User: The target is a DUF3168 domain-containing protein from Bacillaceae, possibly just one domain of it: MKGKEGDSLLETDLVNYLKTYQPLNDLIAGRIYPGVLPENGTKPAVAYNEVSAPGHHDIDVSFPRFQFSCFSPKYIEAKQVRKEIENALKRFRGMMGNTRVIQGVVAGKYELYENDTKLHNAIIDIKIIYWE

The starting design is a 69-residue minibinder: MEIFERGKTVVFLIPKEELSPELIARILREYGYDAYLKDGKVNGDSNGVSFAPLNDELPMLALKKRKRQ

Modelled complex:
Amino acid sequence: MKGKEGDSLLETDLVNYLKTYQPLNDLIAGRIYPGVLPENGTKPAVAYNEVSAPGHHDIDVSFPRFQFSCFSPKYIEAKQVRKEIENALKRFRGMMGNTRVIQGVVAGKYELYENDTKLHNAIIDIKIIYWE
Amino acid sequence: MEIFERGKTVVFLIPKEELSPELIARILREYGYDAYLKDGKVNGDSNGVSFAPLNDELPMLALKKRKRQ
């Protein structure tokens, strides 16, 4: 039931929350993957990874930074997916599964073009502040 | 500024335009820290206090409450 304390439990709750956010899933149909996309998978799709997980030994609040890479062969579609991740997470407060979230905070937005795969990559970094 | 509290932990999300050394010192003193200003900077024992810039616009201050003197 419970995973380990800290970031691994939040990551599971975060991804499950995103899979229930219908405006995002109208675009990606649950195609959200840890780390990298499956080879030759359907697009659009999202890959996520944890960039950092700073904390304080005496304080029971964490604010890990997650990076969401939103891939599509279509520029506008990649940015639409990123926008729905932003809509789902920016200023979010409440429960993601068993995790009490204080607030989602946008930490950065970037755009890349992946020449080898011919995909646009719209990136958004989100910090999730939560009660450990 | 928004304030979140659970048990002995308090979290302050402070918009950058509201942040000042005077504000931080006042908050710390309210929660039992011997904080004071020296040369325009906050001084004093800060064991139990964490400050993190969440992004360019939103500093976060988190602290454990101390007993009052």

Where do they meet?

Model: Four binder strands lie against the target's strands and loops. On binder strands 1 and 2, F4, T9 and V11 cover a patch around target I102 and W131. On strands 5 and 6, A52, L54 and M60 cover another, formed by target F63, V105 and I129. Salt bridges reach target D60, R91 and R93. All structures here are models, so every effect on binding is a prediction rather than a measurement.

User: What happens with R6E and V49E in the binder?

Model: Computed binding goes down. On strand 1, R6 pairs with target D60 and hydrogen-bonds to the backbone of target E132. Glutamate trades both links for a salt bridge to target R100, while staying against target W131. Position 49 only grazes the target either way, but its strand 5 neighbors S50 and L54 lose contacts. Either change could be responsible.

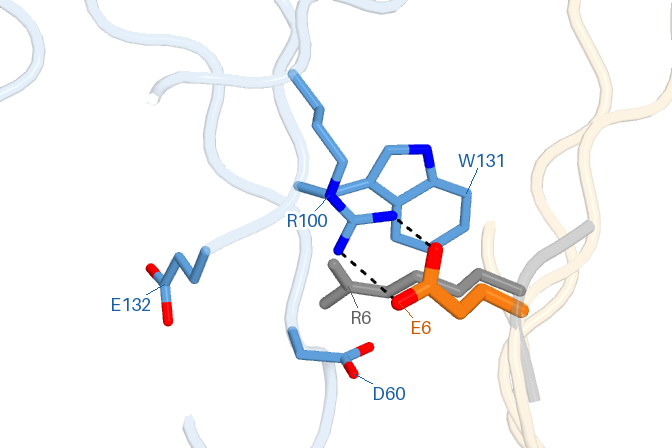
R6E is shown among target D60, R100, W131 and E132, with the old side chain gray, the new one orange and target residues blue. Throughout, dashed lines are the polar contacts of just the one model drawn; the text counts only contacts that most of the models share.

User: How about E5V with A62R?

Model: This is a large predicted loss, and the candidate cannot be placed reliably on the target. Binder E5 only brushes target W131, whereas A62, on strand 6, rests against target I59. A long, charged arginine probably fits poorly in the space a methyl group occupies.

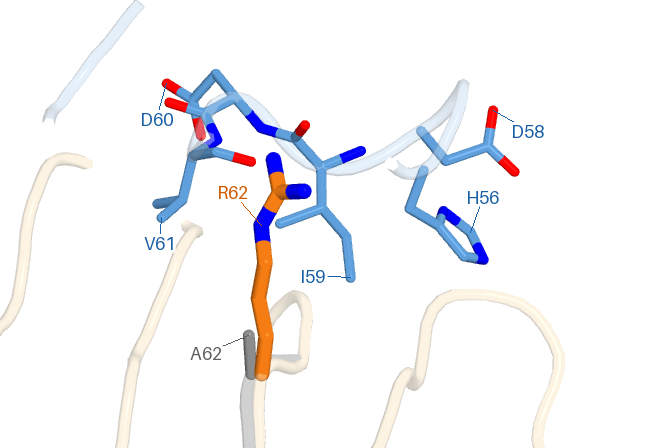
A62R is laid onto the earlier design's pose, near target H56, D58, I59, D60 and V61.

User: And E5K with L54P?

Model: The candidate comes out far behind in the prediction, with no dependable binding arrangement. L54, on strand 5, nestles among target F63, V105, K127 and I129, and its backbone hydrogen-bonds to that lysine. Proline lacks an amide hydrogen and distorts strands, making it the likelier cause.

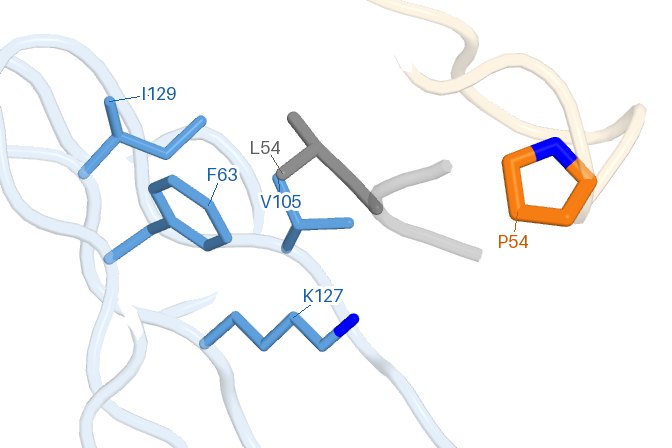
L54P is overlaid on the earlier pose beside target F63, V105, K127 and I129.

User: What do I3K and P15D do?

Model: They are predicted to be neutral. These positions, on strands 1 and 2, make no lasting contact with the target before or after, which may be why they accept charges. The starting design stays in place.

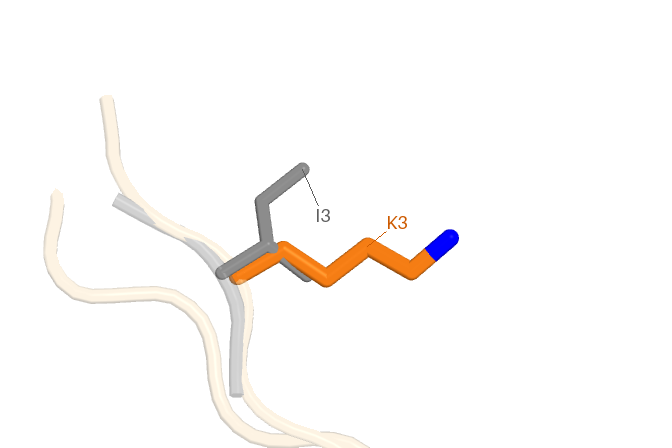
I3K is shown with no target residue close enough to draw.

User: What about A52Y and L54W?

Model: The pair underperforms in silico. Tyrosine at 52 still leans on target F63, as alanine does. Tryptophan at 54, however, keeps none of leucine's steady contacts, and neighboring binder N55 stops packing against target V105. This suggests that shape matters at 54 as well as hydrophobicity.

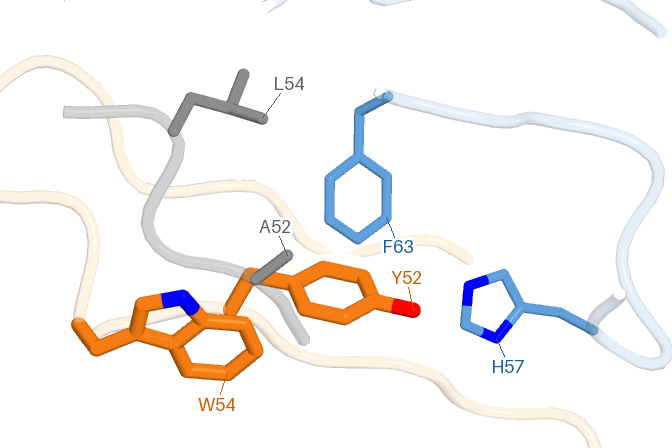
L54W and A52Y appear with target H57 and F63, the old binder laid onto the new pose.

User: How do A62E and K64Y fare?

Model: Computed binding drops sharply, and no trustworthy pose emerges. Both original strand 6 residues touch target I59, and K64 forms a salt bridge with target D60. The changes remove a positive charge and add a negative one beside an acidic target loop, so repulsion is plausible, though their effects cannot be separated.

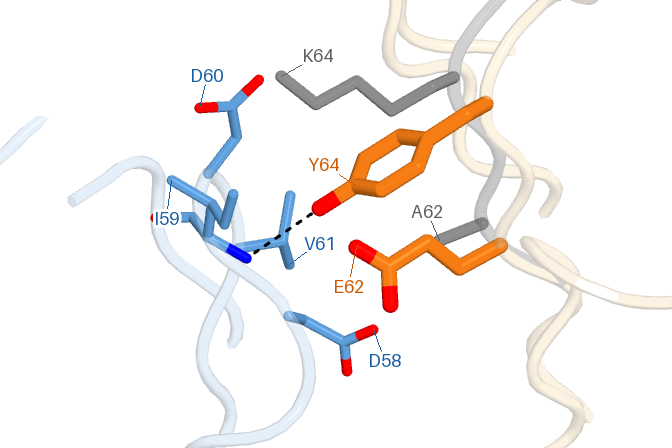
A62E and K64Y are shown with target D58, I59, D60 and V61.

User: What comes of R6L with V11D?

Model: They are predicted to be strongly deleterious, leaving the binder's placement uncertain. V11, on strand 2, sits against target V61, I102 and W131, a nonpolar setting where burying aspartate should be costly. Leucine at 6 also cannot supply arginine's polar links, so both changes may contribute.

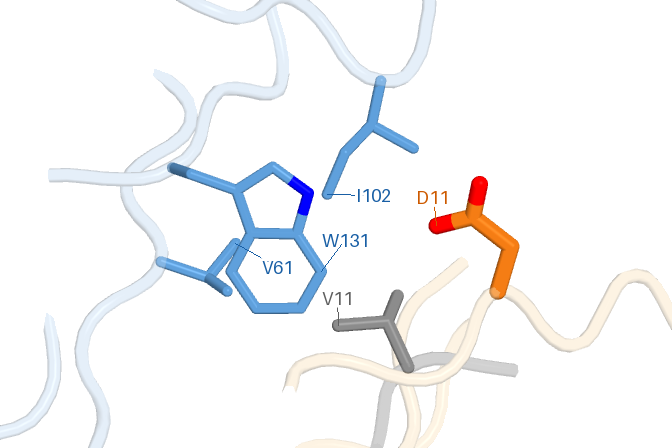
V11D is laid onto the earlier pose among target V61, I102 and W131.

User: And R6M with L13D?

Model: The result is a large predicted loss, without a credible model of the complex. Methionine cannot reproduce the salt bridge from R6 to target D60. L13, on strand 2, lies against target Q103, and a short, charged aspartate would probably cover that surface poorly.

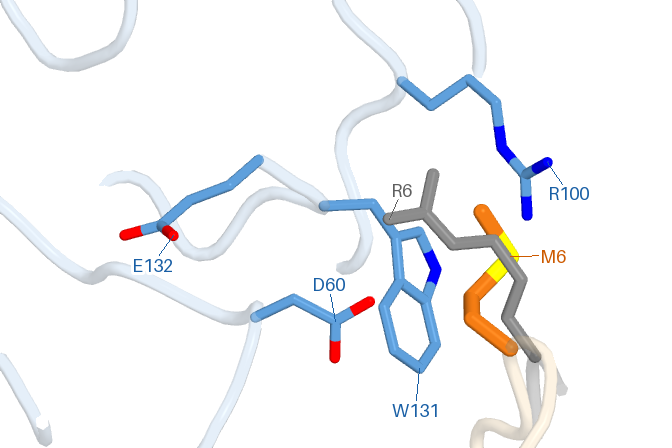
R6M is superposed on the earlier pose with target D60, R100, W131 and E132.

User: What is the effect of E5M and N47K?

Model: Computed binding is about the same. Methionine at 5 skims target W131 just as glutamate does, and the new loop lysine at 47 only grazes target D58. Both positions seem peripheral, which fits the idea that the partner changes drive the losses with E5V and E5K.

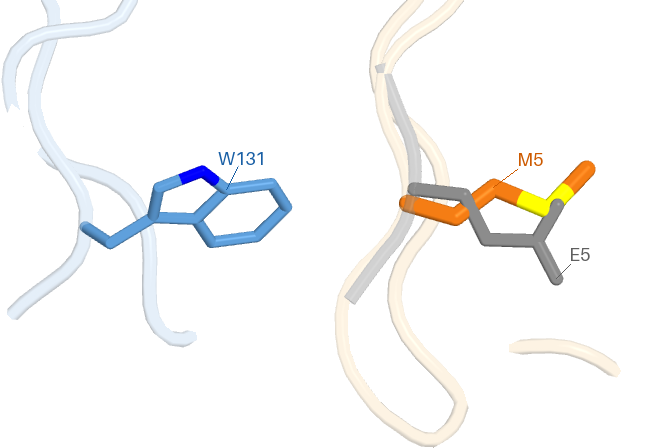
E5M is shown beside target W131.

User: How about V49Q and M60V?

Model: The candidate comes out level in the prediction and is not kept. Position 49 remains at the fringe of target H56 and I59. On strand 6, M60 reaches target F63 and I129, while the shorter valine reaches only the latter. Binder L54 loses contacts too, but L58 settles onto target V105, perhaps compensating.

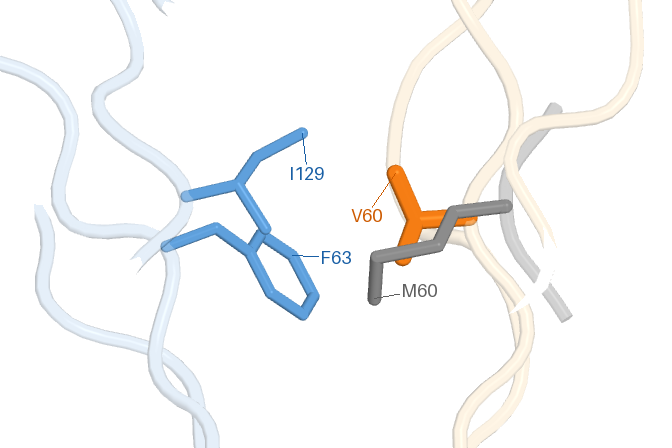
M60V is shown with target F63 and I129.

User: What happens with P53K and K67P?

Model: They give a predicted gain, and this candidate becomes the best design so far. Position 53 keeps its backbone hydrogen bond to target K127, loop position 67 has no stable contact either way, and binder L13 now reaches target I129. Replacing proline may let strand 5 adopt a more regular shape, but neither change is tested alone.

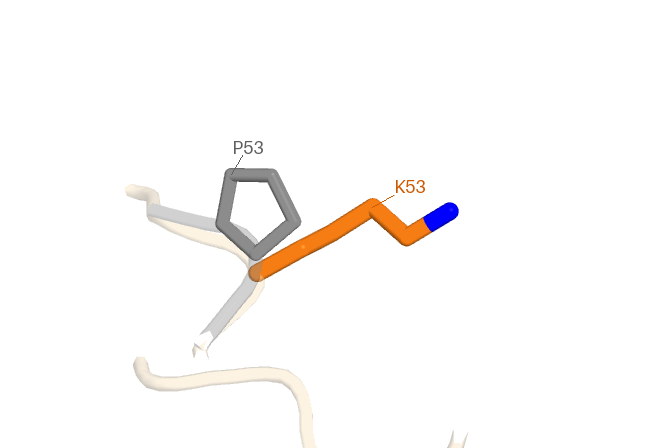
P53K is shown without target residues, as none is near enough to draw.

User: On that background, what do E2A and L54R do?

Model: Computed binding falls steeply, and the pose becomes unreliable. Alanine at 2, on strand 1, cannot keep the salt bridge to target R93. Arginine at 54 would bring a positive charge to target F63, V105 and I129, next to the already positive target K127. It is another hint that leucine suits this spot, though the missing salt bridge may also matter.

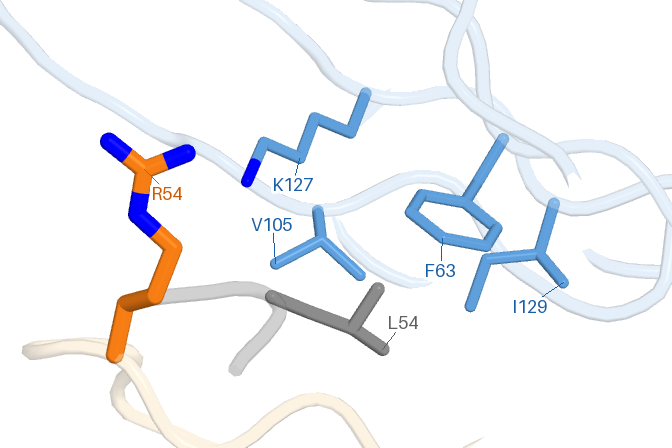
L54R is laid onto the earlier pose against target F63, V105, K127 and I129.

User: And E2D with S50V?

Model: This candidate outperforms the best design so far in silico, and both changes carry forward. Aspartate at 2 preserves the salt bridge to target R93. On strand 5, serine at 50 contacts only target H56, whereas valine also meets target I59 and F63. That added nonpolar packing is the likelier explanation, even though binder L13 and M60 let go of target I129.

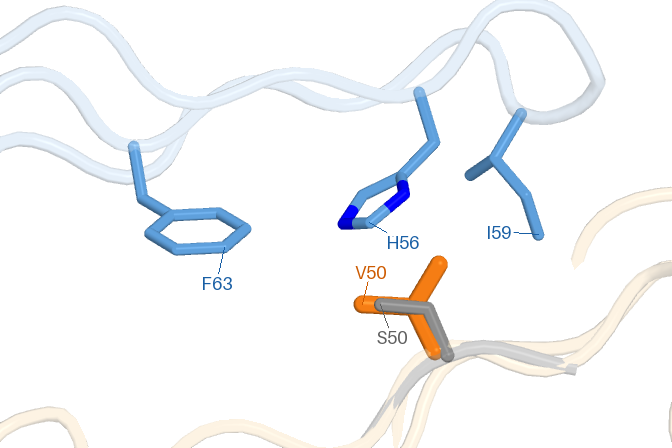
S50V is shown with target H56, I59 and F63.

User: What about D2E with S46K?

Model: The pair is predicted to be neutral, so D2 and S46 stay. Either acid at 2 pairs with target R93, and loop position 46 has no steady partner as serine or lysine. Binder K64 loses its packing against target D58 at no evident cost. The apparent equivalence of the acids points to V50 as the source of the preceding gain.

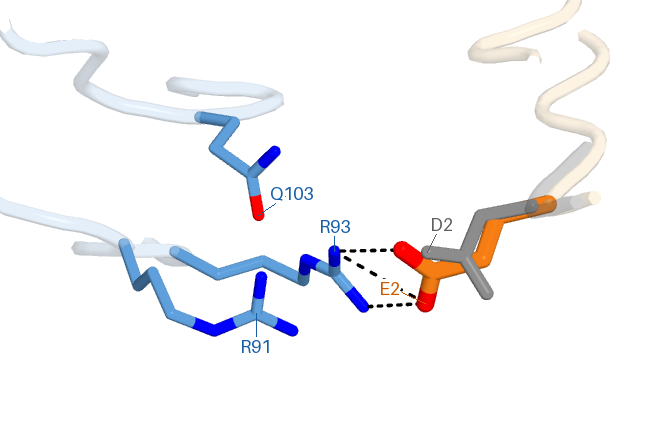
D2E is shown near target R91, R93 and Q103.

User: How do R6P and K64R fare?

Model: They underperform badly in silico, with no convincing placement on the target. Proline gives up arginine's links to target D60, W131 and E132 and may bend strand 1. In the best design so far, K64 lies against target D58 and I59 and hydrogen-bonds to the former's backbone. Arginine keeps the charge, but its broader tip might fit differently.

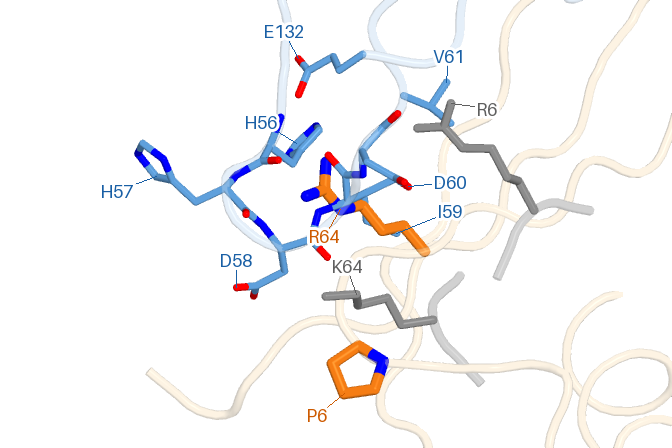
R6P and K64R are overlaid on the earlier pose, with target residues including D58, I59, D60 and E132.

User: What comes of F4R and L13K?

Model: A large predicted loss follows, and the complex has no well-defined arrangement. F4, on strand 1, rests on target R93 and I102, so arginine there would face a like charge. Lysine at 13 puts another charge where leucine meets target Q103. Both positions probably prefer nonpolar side chains, though their shares of the loss are unknown.

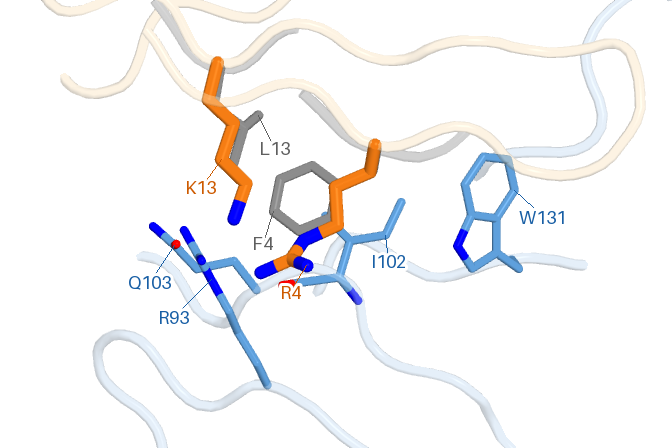
F4R and L13K are laid onto the earlier pose beside target R93, I102, Q103 and W131.

User: And L58F with L63I?

Model: These strand 6 changes are predicted to be strongly deleterious. L58 lightly touches target Q103 and V105, while phenylalanine lies against target R91 instead. Position 63 brushes target I59 either way, and binder M60 regains target I129. The contacts do not explain a loss this large.

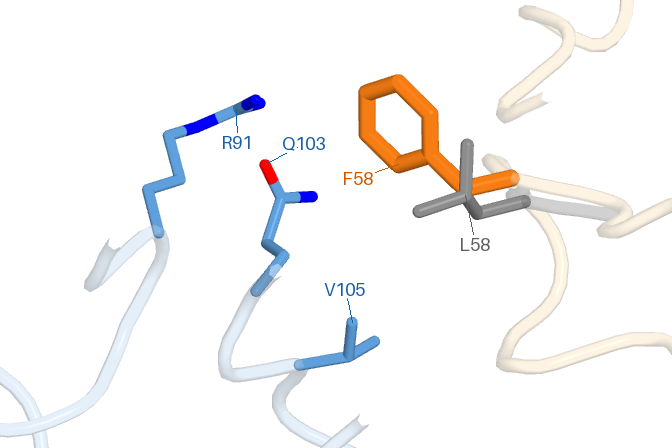
L58F is shown with target R91, Q103 and V105.

User: What do V50S and K53P do?

Model: Restoring these starting residues sends computed binding down. Serine at 50 keeps target H56 but loses target I59 and F63. With proline at 53, the backbone hydrogen bond to target K127 fades to a glancing touch. Binder M60 recovers target I129, apparently without making up the difference. This supports keeping V50 and K53, without ranking one above the other.

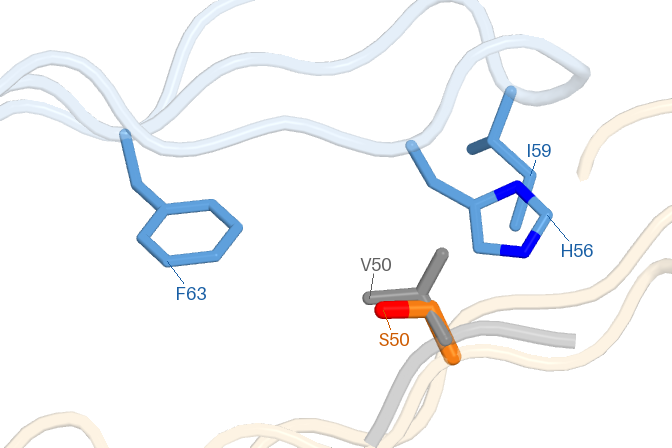
V50S is shown beside target H56, I59 and F63.

User: How about K16S and P59Y?

Model: The candidate comes out ahead in the prediction and becomes the best design so far. Neither loop position 16 nor position 59 on strand 6 holds a steady target contact, before or after. Elsewhere, binder T9 gains target I59 and binder L13 regains target I129, while K64 stops packing against target D58. Removing a strand proline may help the sheet settle, but the contacts do not establish a cause.

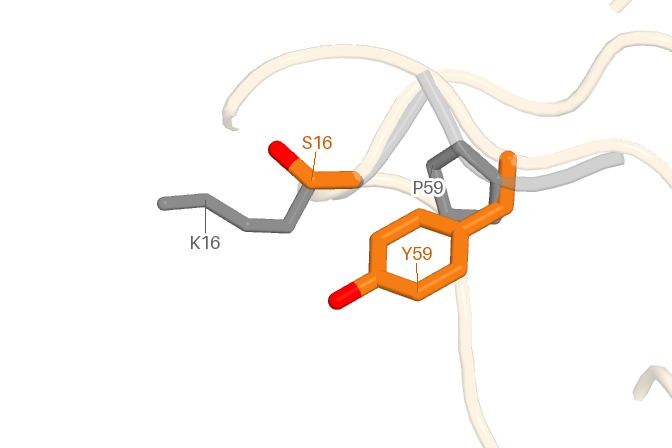
K16S and P59Y are shown with no target residue within drawing range.

User: Which design is best overall?

Model: The one carrying E2D, K16S, S50V, P53K, P59Y and K67P comes out far ahead of the start in the prediction, with a confidently modeled interface.

Its sequence is: MDIFERGKTVVFLIPSEELSPELIARILREYGYDAYLKDGKVNGDSNGVVFAKLNDELYMLALKKRPRQ

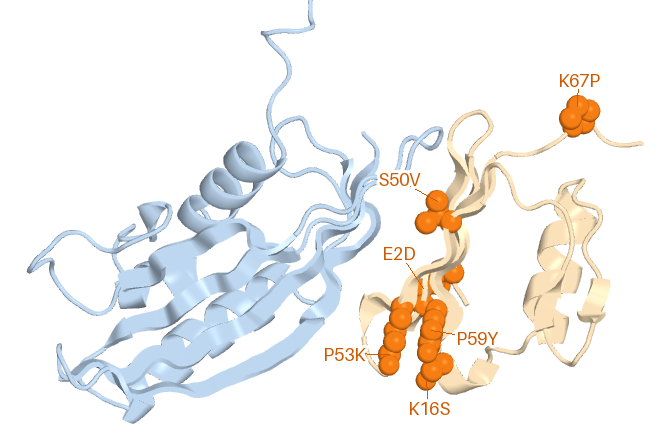
The whole final complex is shown with the target pale blue, the binder pale orange and side chains that differ from the start as orange spheres.

User: What does this target want from a binder?

Model: The predictions favor a sheet that covers both nonpolar patches with well-fitted hydrophobic side chains. Binder F4 and V11 cover the region around target I102 and W131, with binder L13 reaching target Q103 and I129. Binder V50, A52 and M60 gather around target F63, although valine seems tolerable at 60. Against target V105 and I129, leucine is favored at binder position 54.

They also favor keeping the polar links: an acid at 2 for target R93, R6 and T9 for target D60, and K64 for the backbone of target D58. Along strand 5, the backbone at 53 and 54 bonds to target K127, and N55 bonds to the backbone of target V106.

The predictions argue against charges at binder positions 4, 11, 13, 54 and 62, against replacing R6, and against proline or tryptophan at 54. They also disfavor L58F combined with L63I, and lean toward strands free of proline at 53 and 59. Because every candidate carries two changes, each preference at a single position remains an inference.